# Mutational analysis of a minibinder against a subtilisin inhibitor domain-containing protein

The target was a subtilisin inhibitor domain-containing protein from Streptosporangiales.

Target sequence: MSFVLTAARRLAALGLCAAATLAGPFATLPAHAAAGADLYITVTPRDGGAYSMHLTCDPDGGLHPYPGAACDALRSVDGYLRDLEVDPGPCPMIWDPVEVEAQGHWYGRPESYYEEFPNRCVLERELGPVAG

Starting binder sequence: QQELYEKPIEKNENGIYAFDLRTKDGKAYVLGFAKTKKLAEELLEELRKNYLDIESLRRIAKKFGMSVKERNKKRSTILTLKNEDGVLVATIYR

A model of the two together, with the target as the first chain:
């Protein structure tokens, strides 16, 4: 009776805690809090060597090499990647295209982004650290 | 009388024609890519005549029956030209 009932109580408490804020109701909600933003970003050069990143903001992190700088850039444009202009400047007349796709959420707003850049220089000028 | 610096139109391996136009002081510049030589030449000539005024390219788009999409940012502008089929035929970065 004792061990079976104890196990049932633990399973019930774990079930309650899985969606709650605290041990029982209080310990689990911080562990289930989503980041304020999350984006899956894929960069695809014409000649291969595509790479993907997971960026989170608030907290800044994920599997991204520059999460702080990337999130700062995105915060300056309210998460609209199409509006990024991190370091505008001239670029060479080279056609070596790179595609960027991003999808996810920015503080609850669904985000979907696609752009083909004529070369890496233009990509870096526009997206900066967001593109890794 | 401020003069413009430009390089010859360059055909890239995928048949894309690139052009570059800027002021001698480097403070204003345009980089463009077009799918035909004629379009690249027309865009470049229009920018040259109007001293890098990217809005002047709307005349060229109208001439060729193209739609224009403009993305204005704080310090830069991207102008995209599409033909009647919605196919991208030129992009201009200022």
């Amino acid at each position: 009776m004792s061990f079976v009932l104890t196990a049932a109580r633990r399973l019930a408490a774990l079930g309650l805690c899985a969606a709650a804020t605290l041990a029982g109701p209080f310990a689990t909600l911080p562990a289930h809090a989503a980041a304020g933003a999350d984006l899956y970003i894929t960069v695809t050069p014409r000649d291969g060597g595509a790479y993907s990143m997971h960026l989170t903001c608030d907290p800044d992190g994920g599997l991204h090499p520059y999460p702080g700088a990337a999130c700062d850039a995105l915060r300056s444009v309210d998460g609209y990647l199409r509006d990024l202009e991190v370091d505008p400047g001239p670029c060479p007349m080279i056609w070596d295209p790179v595609e960027v796709e991003a999808q996810g959420h920015w503080y609850g707003r669904p985000e979907s982004y696609y752009e083909e850049f004529p070369n890496r220089c233009v990509l870096e000028r526009e997206l900066g650290p967001v593109a890794g | 009388q401020q003069e413009l610096y430009e390089k010859p139109i360059e055909k890239n391996e995928n048949g894309i024609y690139a052009f570059d136009l800027r002021t001698k002081d480097g403070k204003a510049y345009v980089l463009g890519f077009a799918k035909t030589k004629k379009l690249a030449e027309e865009l470049l000539e229009e920018l040259r005549k109007n001293y890098l005024d990217i809005e002047s390219l709307r005349r060229i788009a109208k001439k060729f029956g193209m739609s224009v999409k403009e993305r204005n940012k704080k310090r830069s502008t991207i102008l995209t030209l599409k033909n009647e089929d919605g196919v991208l035929v030129a992009t201009i970065y200022r």

All structures and binding outcomes described here were computed rather than measured.

## Trial 1. L31F+K69L

There was reason to expect that L31F+K69L made binding much weaker than in the starting design, the initial lead. Binder L31 had packed against target C91 and M93, whereas binder K69 had no stable contact. The variant could not be placed reliably on the target. A rigid aromatic ring may have crowded the leucine's site, but neither mutation was tested alone.

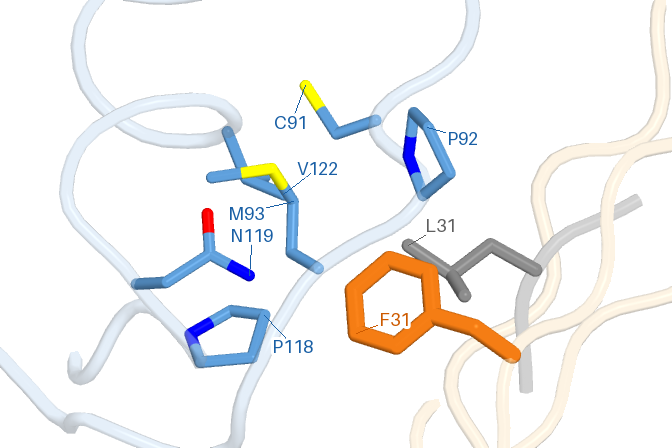
Binder L31F near target C91, P92 and M93, with the old side chain in gray, the new one in orange and target residues in blue. In every panel, a dashed line is a polar contact in that particular model; the discussion ignores those that don't recur across predictions.

## Trial 2. R71I

R71I in the binder was predicted to weaken binding greatly. Binder R71 had formed a salt bridge with target E115 and, despite their like charges, had packed against target R82 and hydrogen-bonded to its backbone. Isoleucine has no polar side-chain group, which may explain why no credible complex emerged.

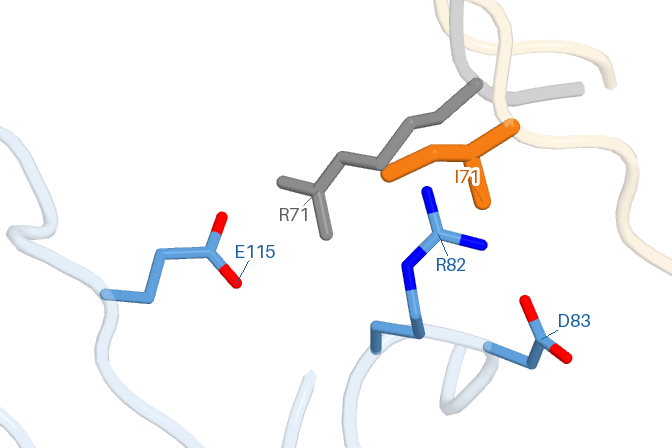
Binder R71I, superimposed on the lead's pose, with target R82, D83 and E115.

## Trial 3. D20L

The D20L variant, modelled in complex with the target, was seemingly a far weaker binder. Binder D20, a strand residue, had rested against target M93. Although leucine would ordinarily suit a methionine neighbour, the binding mode became uncertain, a result this contact did not explain.

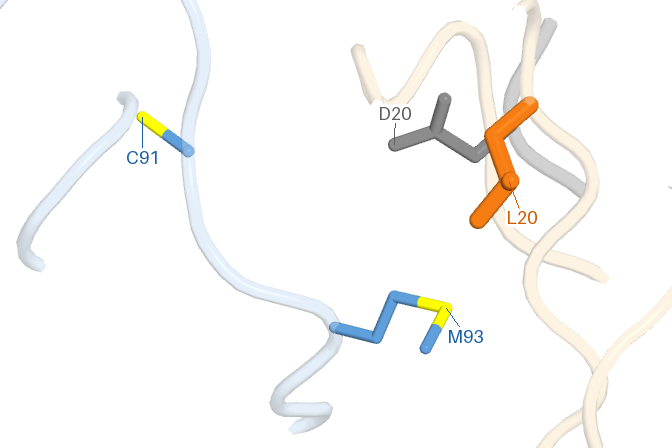
Binder D20L beside target C91 and M93.

## Trial 4. Y93F

There was reason to expect that Y93F made binding much weaker. Binder Y93, in the C-terminal strand, had packed against target P118 and V122. Phenylalanine kept the ring, yet the variant lacked a well-defined position on the target. This suggested a role for the hydroxyl, although it made no hydrogen bond to the target in the starting model.

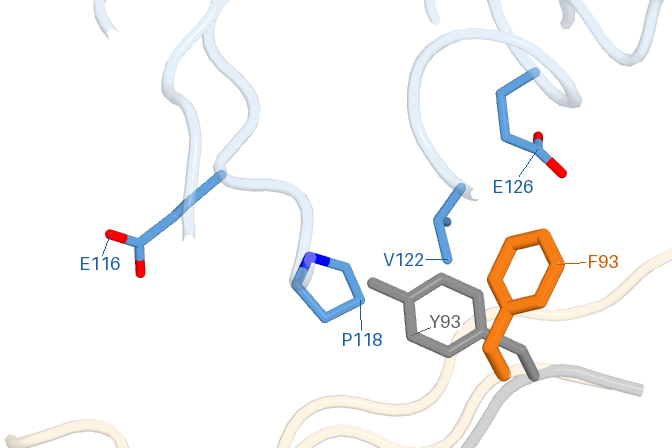
Binder Y93F with target P118, V122 and E126.

## Trial 5. A18T+S76H

A18T+S76H in the binder was predicted to weaken binding sharply. Binder A18 had touched target M93, and binder S76 had hydrogen-bonded to target E85 through both backbone and side chain. No dependable interface was obtained for the variant. Both mutations enlarged small residues, so either could have disturbed a close fit.

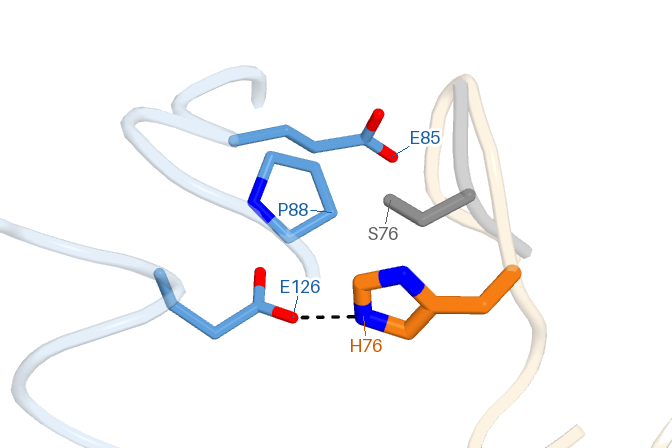
Binder S76H near target E85, P88 and E126.

## Trial 6. S76K

The modelled S76K variant was seemingly a far weaker binder. Lysine could in principle have paired with target E85, but the complex was poorly defined. The short serine hydroxyl probably offered a hydrogen-bond geometry that a long, flexible cation could not reproduce from this binder loop.

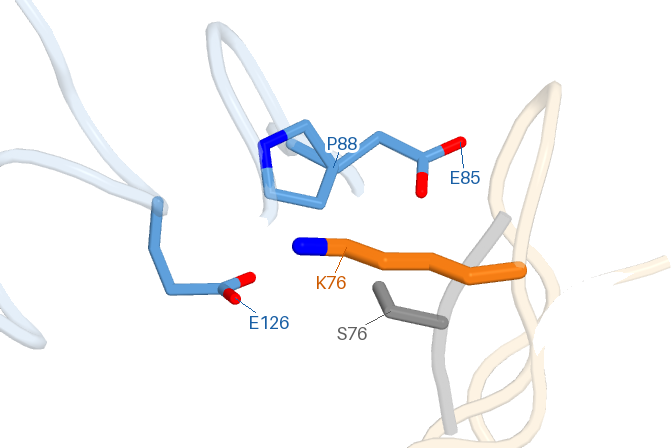
Binder S76K, overlaid on the lead's pose, with target E85, P88 and E126.

## Trial 7. D20Y+R22W

There was reason to expect that D20Y+R22W made binding much weaker. On a single binder strand, D20 had contacted target M93, while binder R22 had only grazed target P90. The variant found no convincing orientation. Neighbouring aromatic rings may have been too bulky for this target loop, although their separate effects were unresolved.

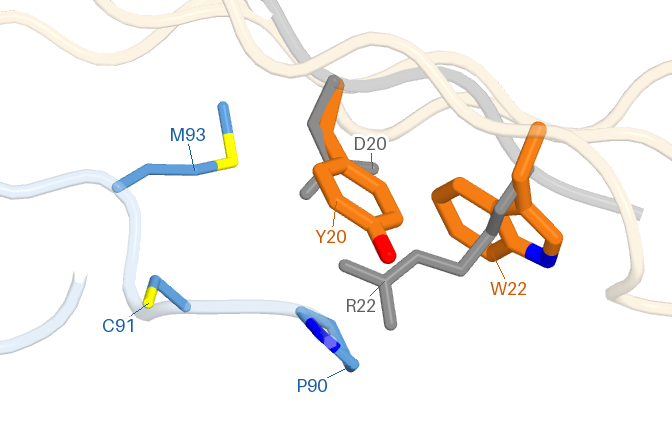
Binder D20Y+R22W alongside target P90, C91 and M93.

## Trial 8. N14H

N14H in the binder was predicted to weaken binding greatly. Binder N14 had packed against target W95 from a loop, and with histidine there the arrangement of the chains became unreliable. The compact amide may have fitted beside the indole more readily than a ring did.

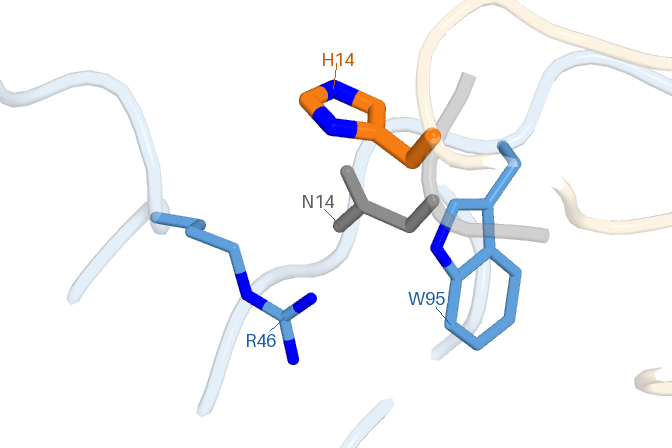
Binder N14H with target R46 and W95.

## Trial 9. Y29L+F33N

The Y29L+F33N variant, modelled with the target, appeared to be a far weaker binder. Binder Y29 had lain against target G89 and P90 and hydrogen-bonded to the G89 backbone. Binder F33 had contacted a hydrophobic patch of target M93, I94, W95 and P118. Loss of the hydroxyl or of either ring could account for the absence of a trustworthy complex.

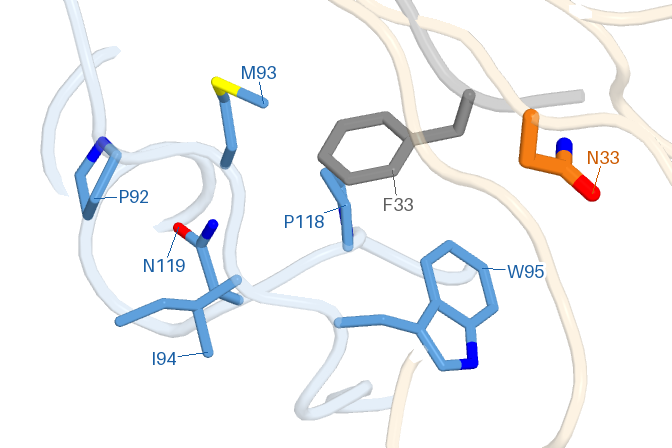
Binder F33N, superimposed on the lead's pose, with target M93, I94, W95 and P118.

## Trial 10. I16M+K73E

There was reason to expect that I16M+K73E made binding much weaker. Binder I16 had packed against target W95. Binder K73 had hydrogen-bonded to the backbone of target R82 and L84 and formed a salt bridge with target E126. The variant's placement was uncertain. Charge reversal near target D83, E85 and E126 was a plausible cause, but I16M could also have contributed.

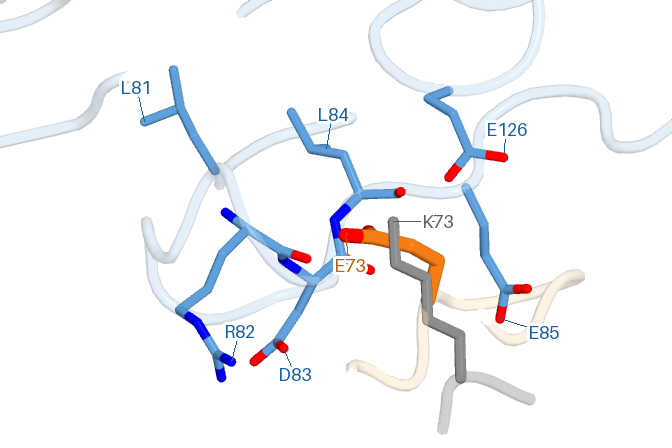
Binder K73E, overlaid on the lead's pose, with target D83, L84, E85 and E126.

## Trial 11. F33Y+S76F

F33Y+S76F in the binder was predicted to weaken binding severely. F33Y added a hydroxyl to the ring facing the hydrophobic patch around target M93, and S76F removed the hydroxyl that had bonded to target E85. No clear binding mode remained, and either mismatch could have been responsible.

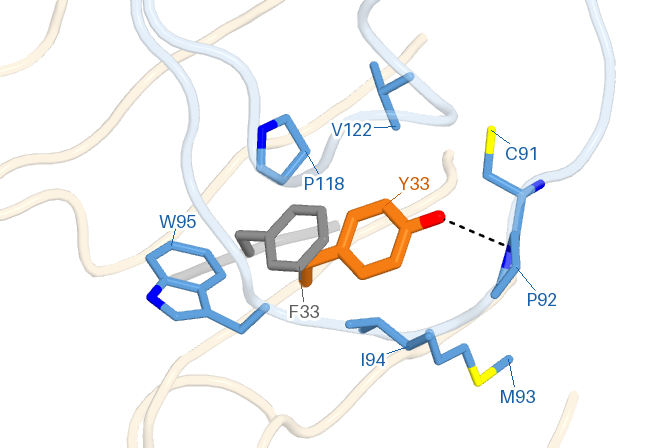
Binder F33Y among target M93, I94, W95 and P118.

## Trial 12. F33Y+R75K

The modelled F33Y+R75K variant was seemingly a far weaker binder, leaving the starting design as the current lead. Binder R75 had packed against target P88 and used its backbone to hydrogen-bond to target E85. Lysine preserved the charge and backbone, yet the interface was unresolved. This cast further suspicion on F33Y without isolating it.

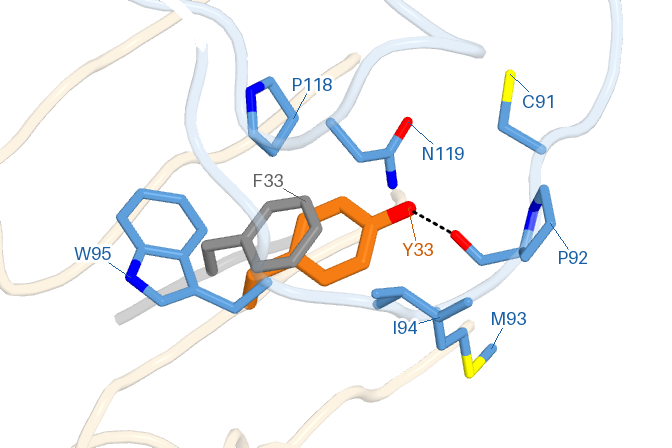
Binder F33Y near target M93, W95, P118 and N119.

## Trial 13. N14Y+R71H

There was reason to expect that N14Y+R71H made binding stronger, and the variant became the current lead. Binder H71 packed against and hydrogen-bonded to target E115, replacing the salt bridge and removing a positive charge from beside target R82. Binder L31 gained contact with target P92, while binder S76 reached target P88 and hydrogen-bonded to target E126.

In contrast, binder Y14 made no persistent contact, and binder N12 lost its packing on target W95 and its bonds to the M93 and W95 backbone. The contacts thus pointed to R71H as the likelier source of the gain, although this trial alone could not separate the mutations.

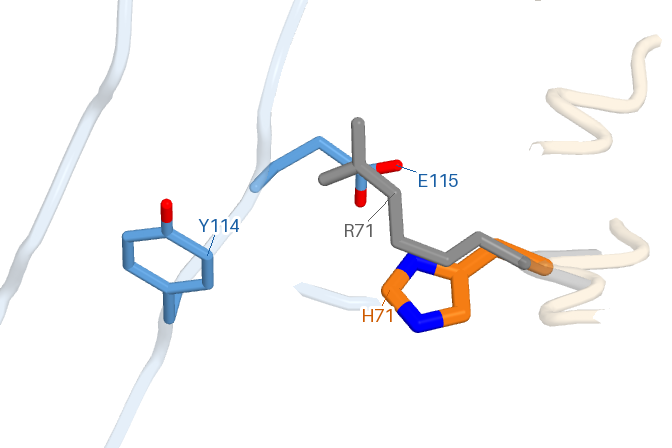
Binder R71H near target Y114 and E115, with the previous binder superimposed on the new pose.

## Trial 14. H71R

H71R in the binder was predicted to weaken binding greatly relative to the current lead. Restoring arginine in place of the histidine bonded to target E115 left no reliable complex, isolating the value of H71 in this background. Together with R71I, this suggested that the site favored a compact hydrogen-bonding residue without a fixed positive charge near target R82.

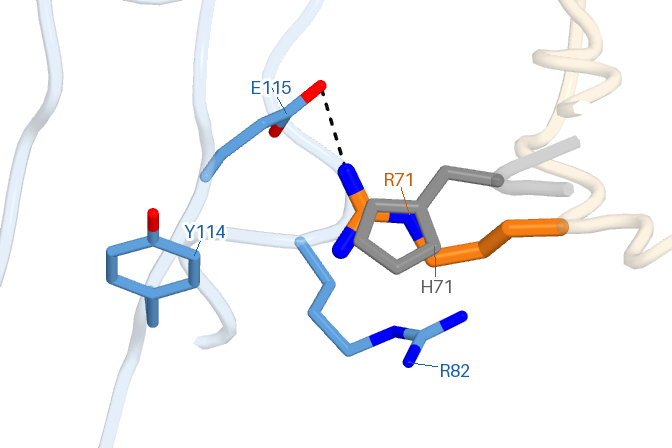
Binder H71R with target R82, Y114 and E115.

## Trial 15. L21I

The L21I variant, modelled in complex with the target, was seemingly a stronger binder and became the current lead. Neither residue at binder position 21 made sustained contact with the target, so contacts did not explain the gain. Isoleucine is β-branched and generally suits strands, and it may have steadied the strand carrying binder A18 and D20.

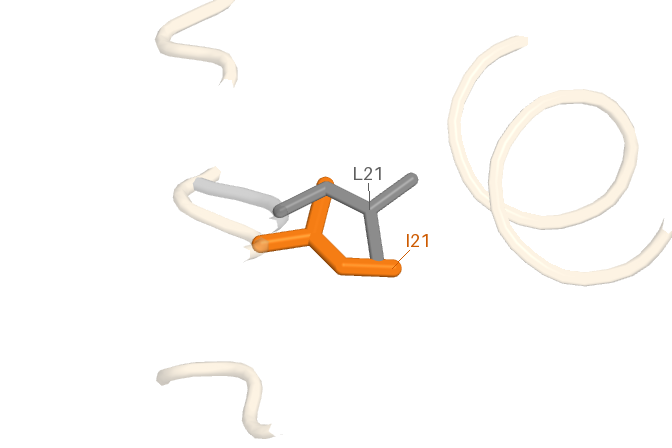
Binder L21I, with no target residue near enough to be shown.

## Trial 16. L31F+K73R

There was reason to expect that L31F+K73R made binding much weaker. Binder L31 had fitted against target C91, P92 and M93, and binder K73 had linked the backbone of target L84 with target E126. The variant could not be positioned with confidence. Both trials containing L31F were consistent with crowding, although arginine's broader charged group might also have fitted poorly here.

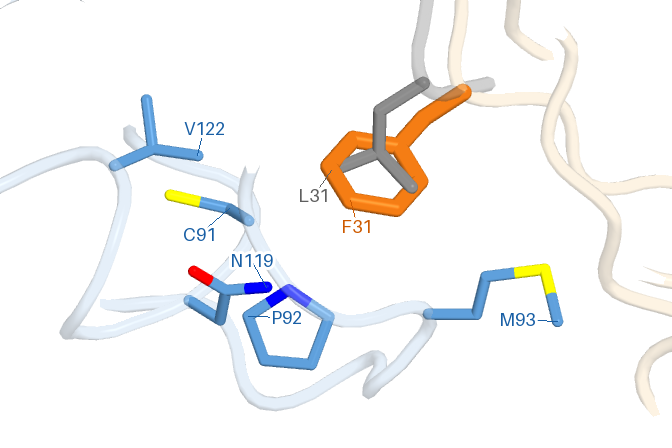
Binder L31F, overlaid on the lead's pose, with target C91, P92 and M93.

## Trial 17. E10I+Y14N

E10I+Y14N in the binder was predicted to strengthen binding, and both mutations were carried forward. Binder I10 retained the glutamate's contact with target M93 but offered a nonpolar surface better matched to methionine. Binder Y14 had by then come to rest against target R46, whereas the restored N14 packed against target W95 and hydrogen-bonded to its backbone. Binder N12 also regained its bonds to the backbone of target M93 and W95 and contacted target I94. Either mutation, or both, could have produced the improvement.

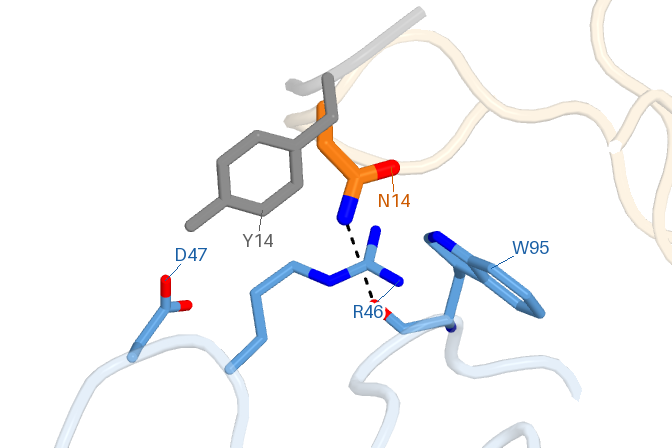
Binder Y14N beside target R46, D47 and W95.

## Trial 18. D53S+N83K

The modelled D53S+N83K variant was seemingly a far weaker binder than the current lead. Both positions lay in binder loops, with no stable target contact before or after mutation. Elsewhere, binder N12 and N14 lost their packing against target W95, and binder Y29 shifted its hydrogen bond from the backbone of target G89 to that of C91. Binder K69 gained a salt bridge with target E115, and binder K73 a bond to the backbone of target R82. These mixed, indirect changes did not clearly explain the large decline.

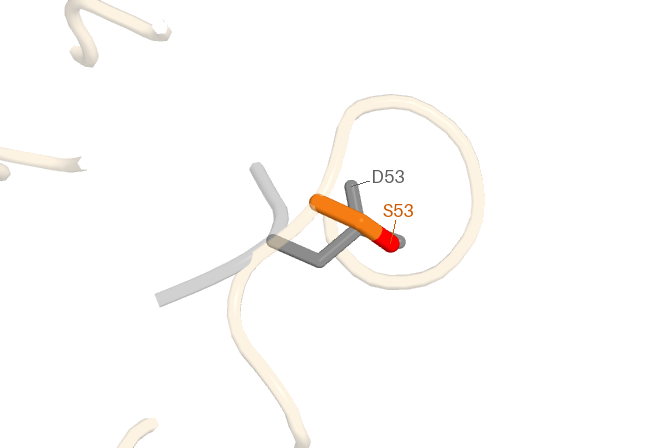
Binder D53S, with no target residue close enough to be drawn.

## Trial 19. A18V

There was reason to expect that A18V made binding much weaker, and the current lead was retained. Binder V18 still touched target M93, but the methionine exchanged its contacts with binder K7 and I10 for I9 and K11, and its backbone lost the hydrogen bond from binder N12. The added methyl groups probably displaced it from the space that alanine had left open.

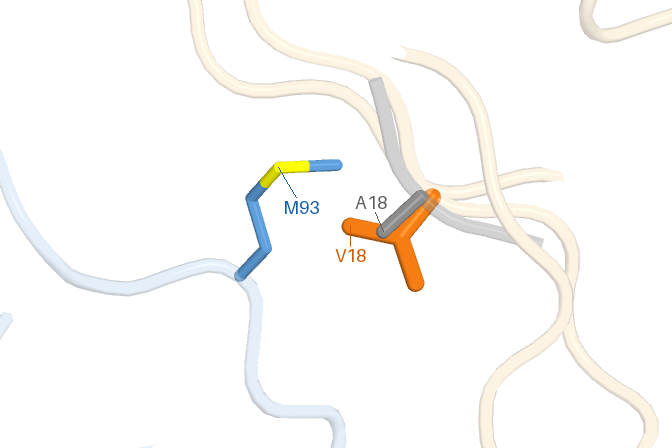
Binder A18V against target M93.

## Final design and target preferences

The best design was that of trial 17, which carried E10I+L21I+R71H relative to the start, position 14 having returned to asparagine. It was predicted to bind far better than the starting design, through a confidently modelled interface.

Final binder sequence: QQELYEKPIIKNENGIYAFDIRTKDGKAYVLGFAKTKKLAEELLEELRKNYLDIESLRRIAKKFGMSVKEHNKKRSTILTLKNEDGVLVATIYR

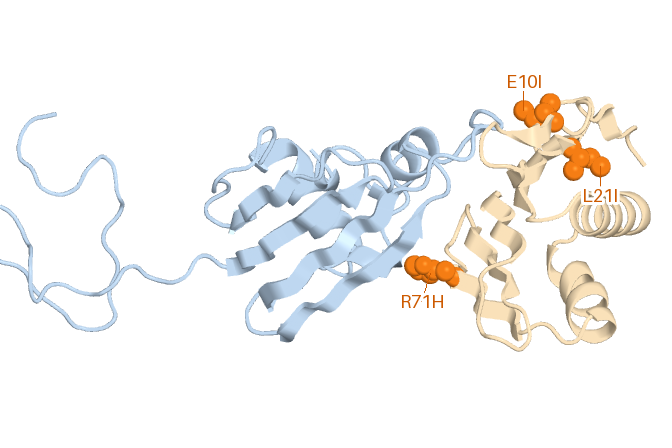
The final complex, with the target in pale blue, the binder in pale orange and side chains differing from the start as orange spheres.

The predictions favored a closely fitted, largely nonpolar surface against the target loop from G89 to W95. On the binder, this comprised aromatic Y29 and F33, aliphatic I10, I16 and L31, and a small A18 that left room for target M93. The amides of binder N12 and N14 bonded to that loop's backbone, and isoleucine was preferred at the noncontacting position 21.

Around target E85, E115 and E126, the predictions favored precisely placed polar groups on the binder: histidine at 71, lysine at 73, serine at 76 and tyrosine at 93, which hydrogen-bonded to target E126 in the final model. The backbone of binder residues 74 to 76 also engaged target E85.

Single mutations argued against added bulk at binder position 18, histidine at 14, leucine at 20, arginine or isoleucine at 71, lysine at 76 and loss of the hydroxyl at 93. Paired mutations suggested, less firmly, avoiding an aromatic ring at 31, a polar group at 33 and a negative charge at 73.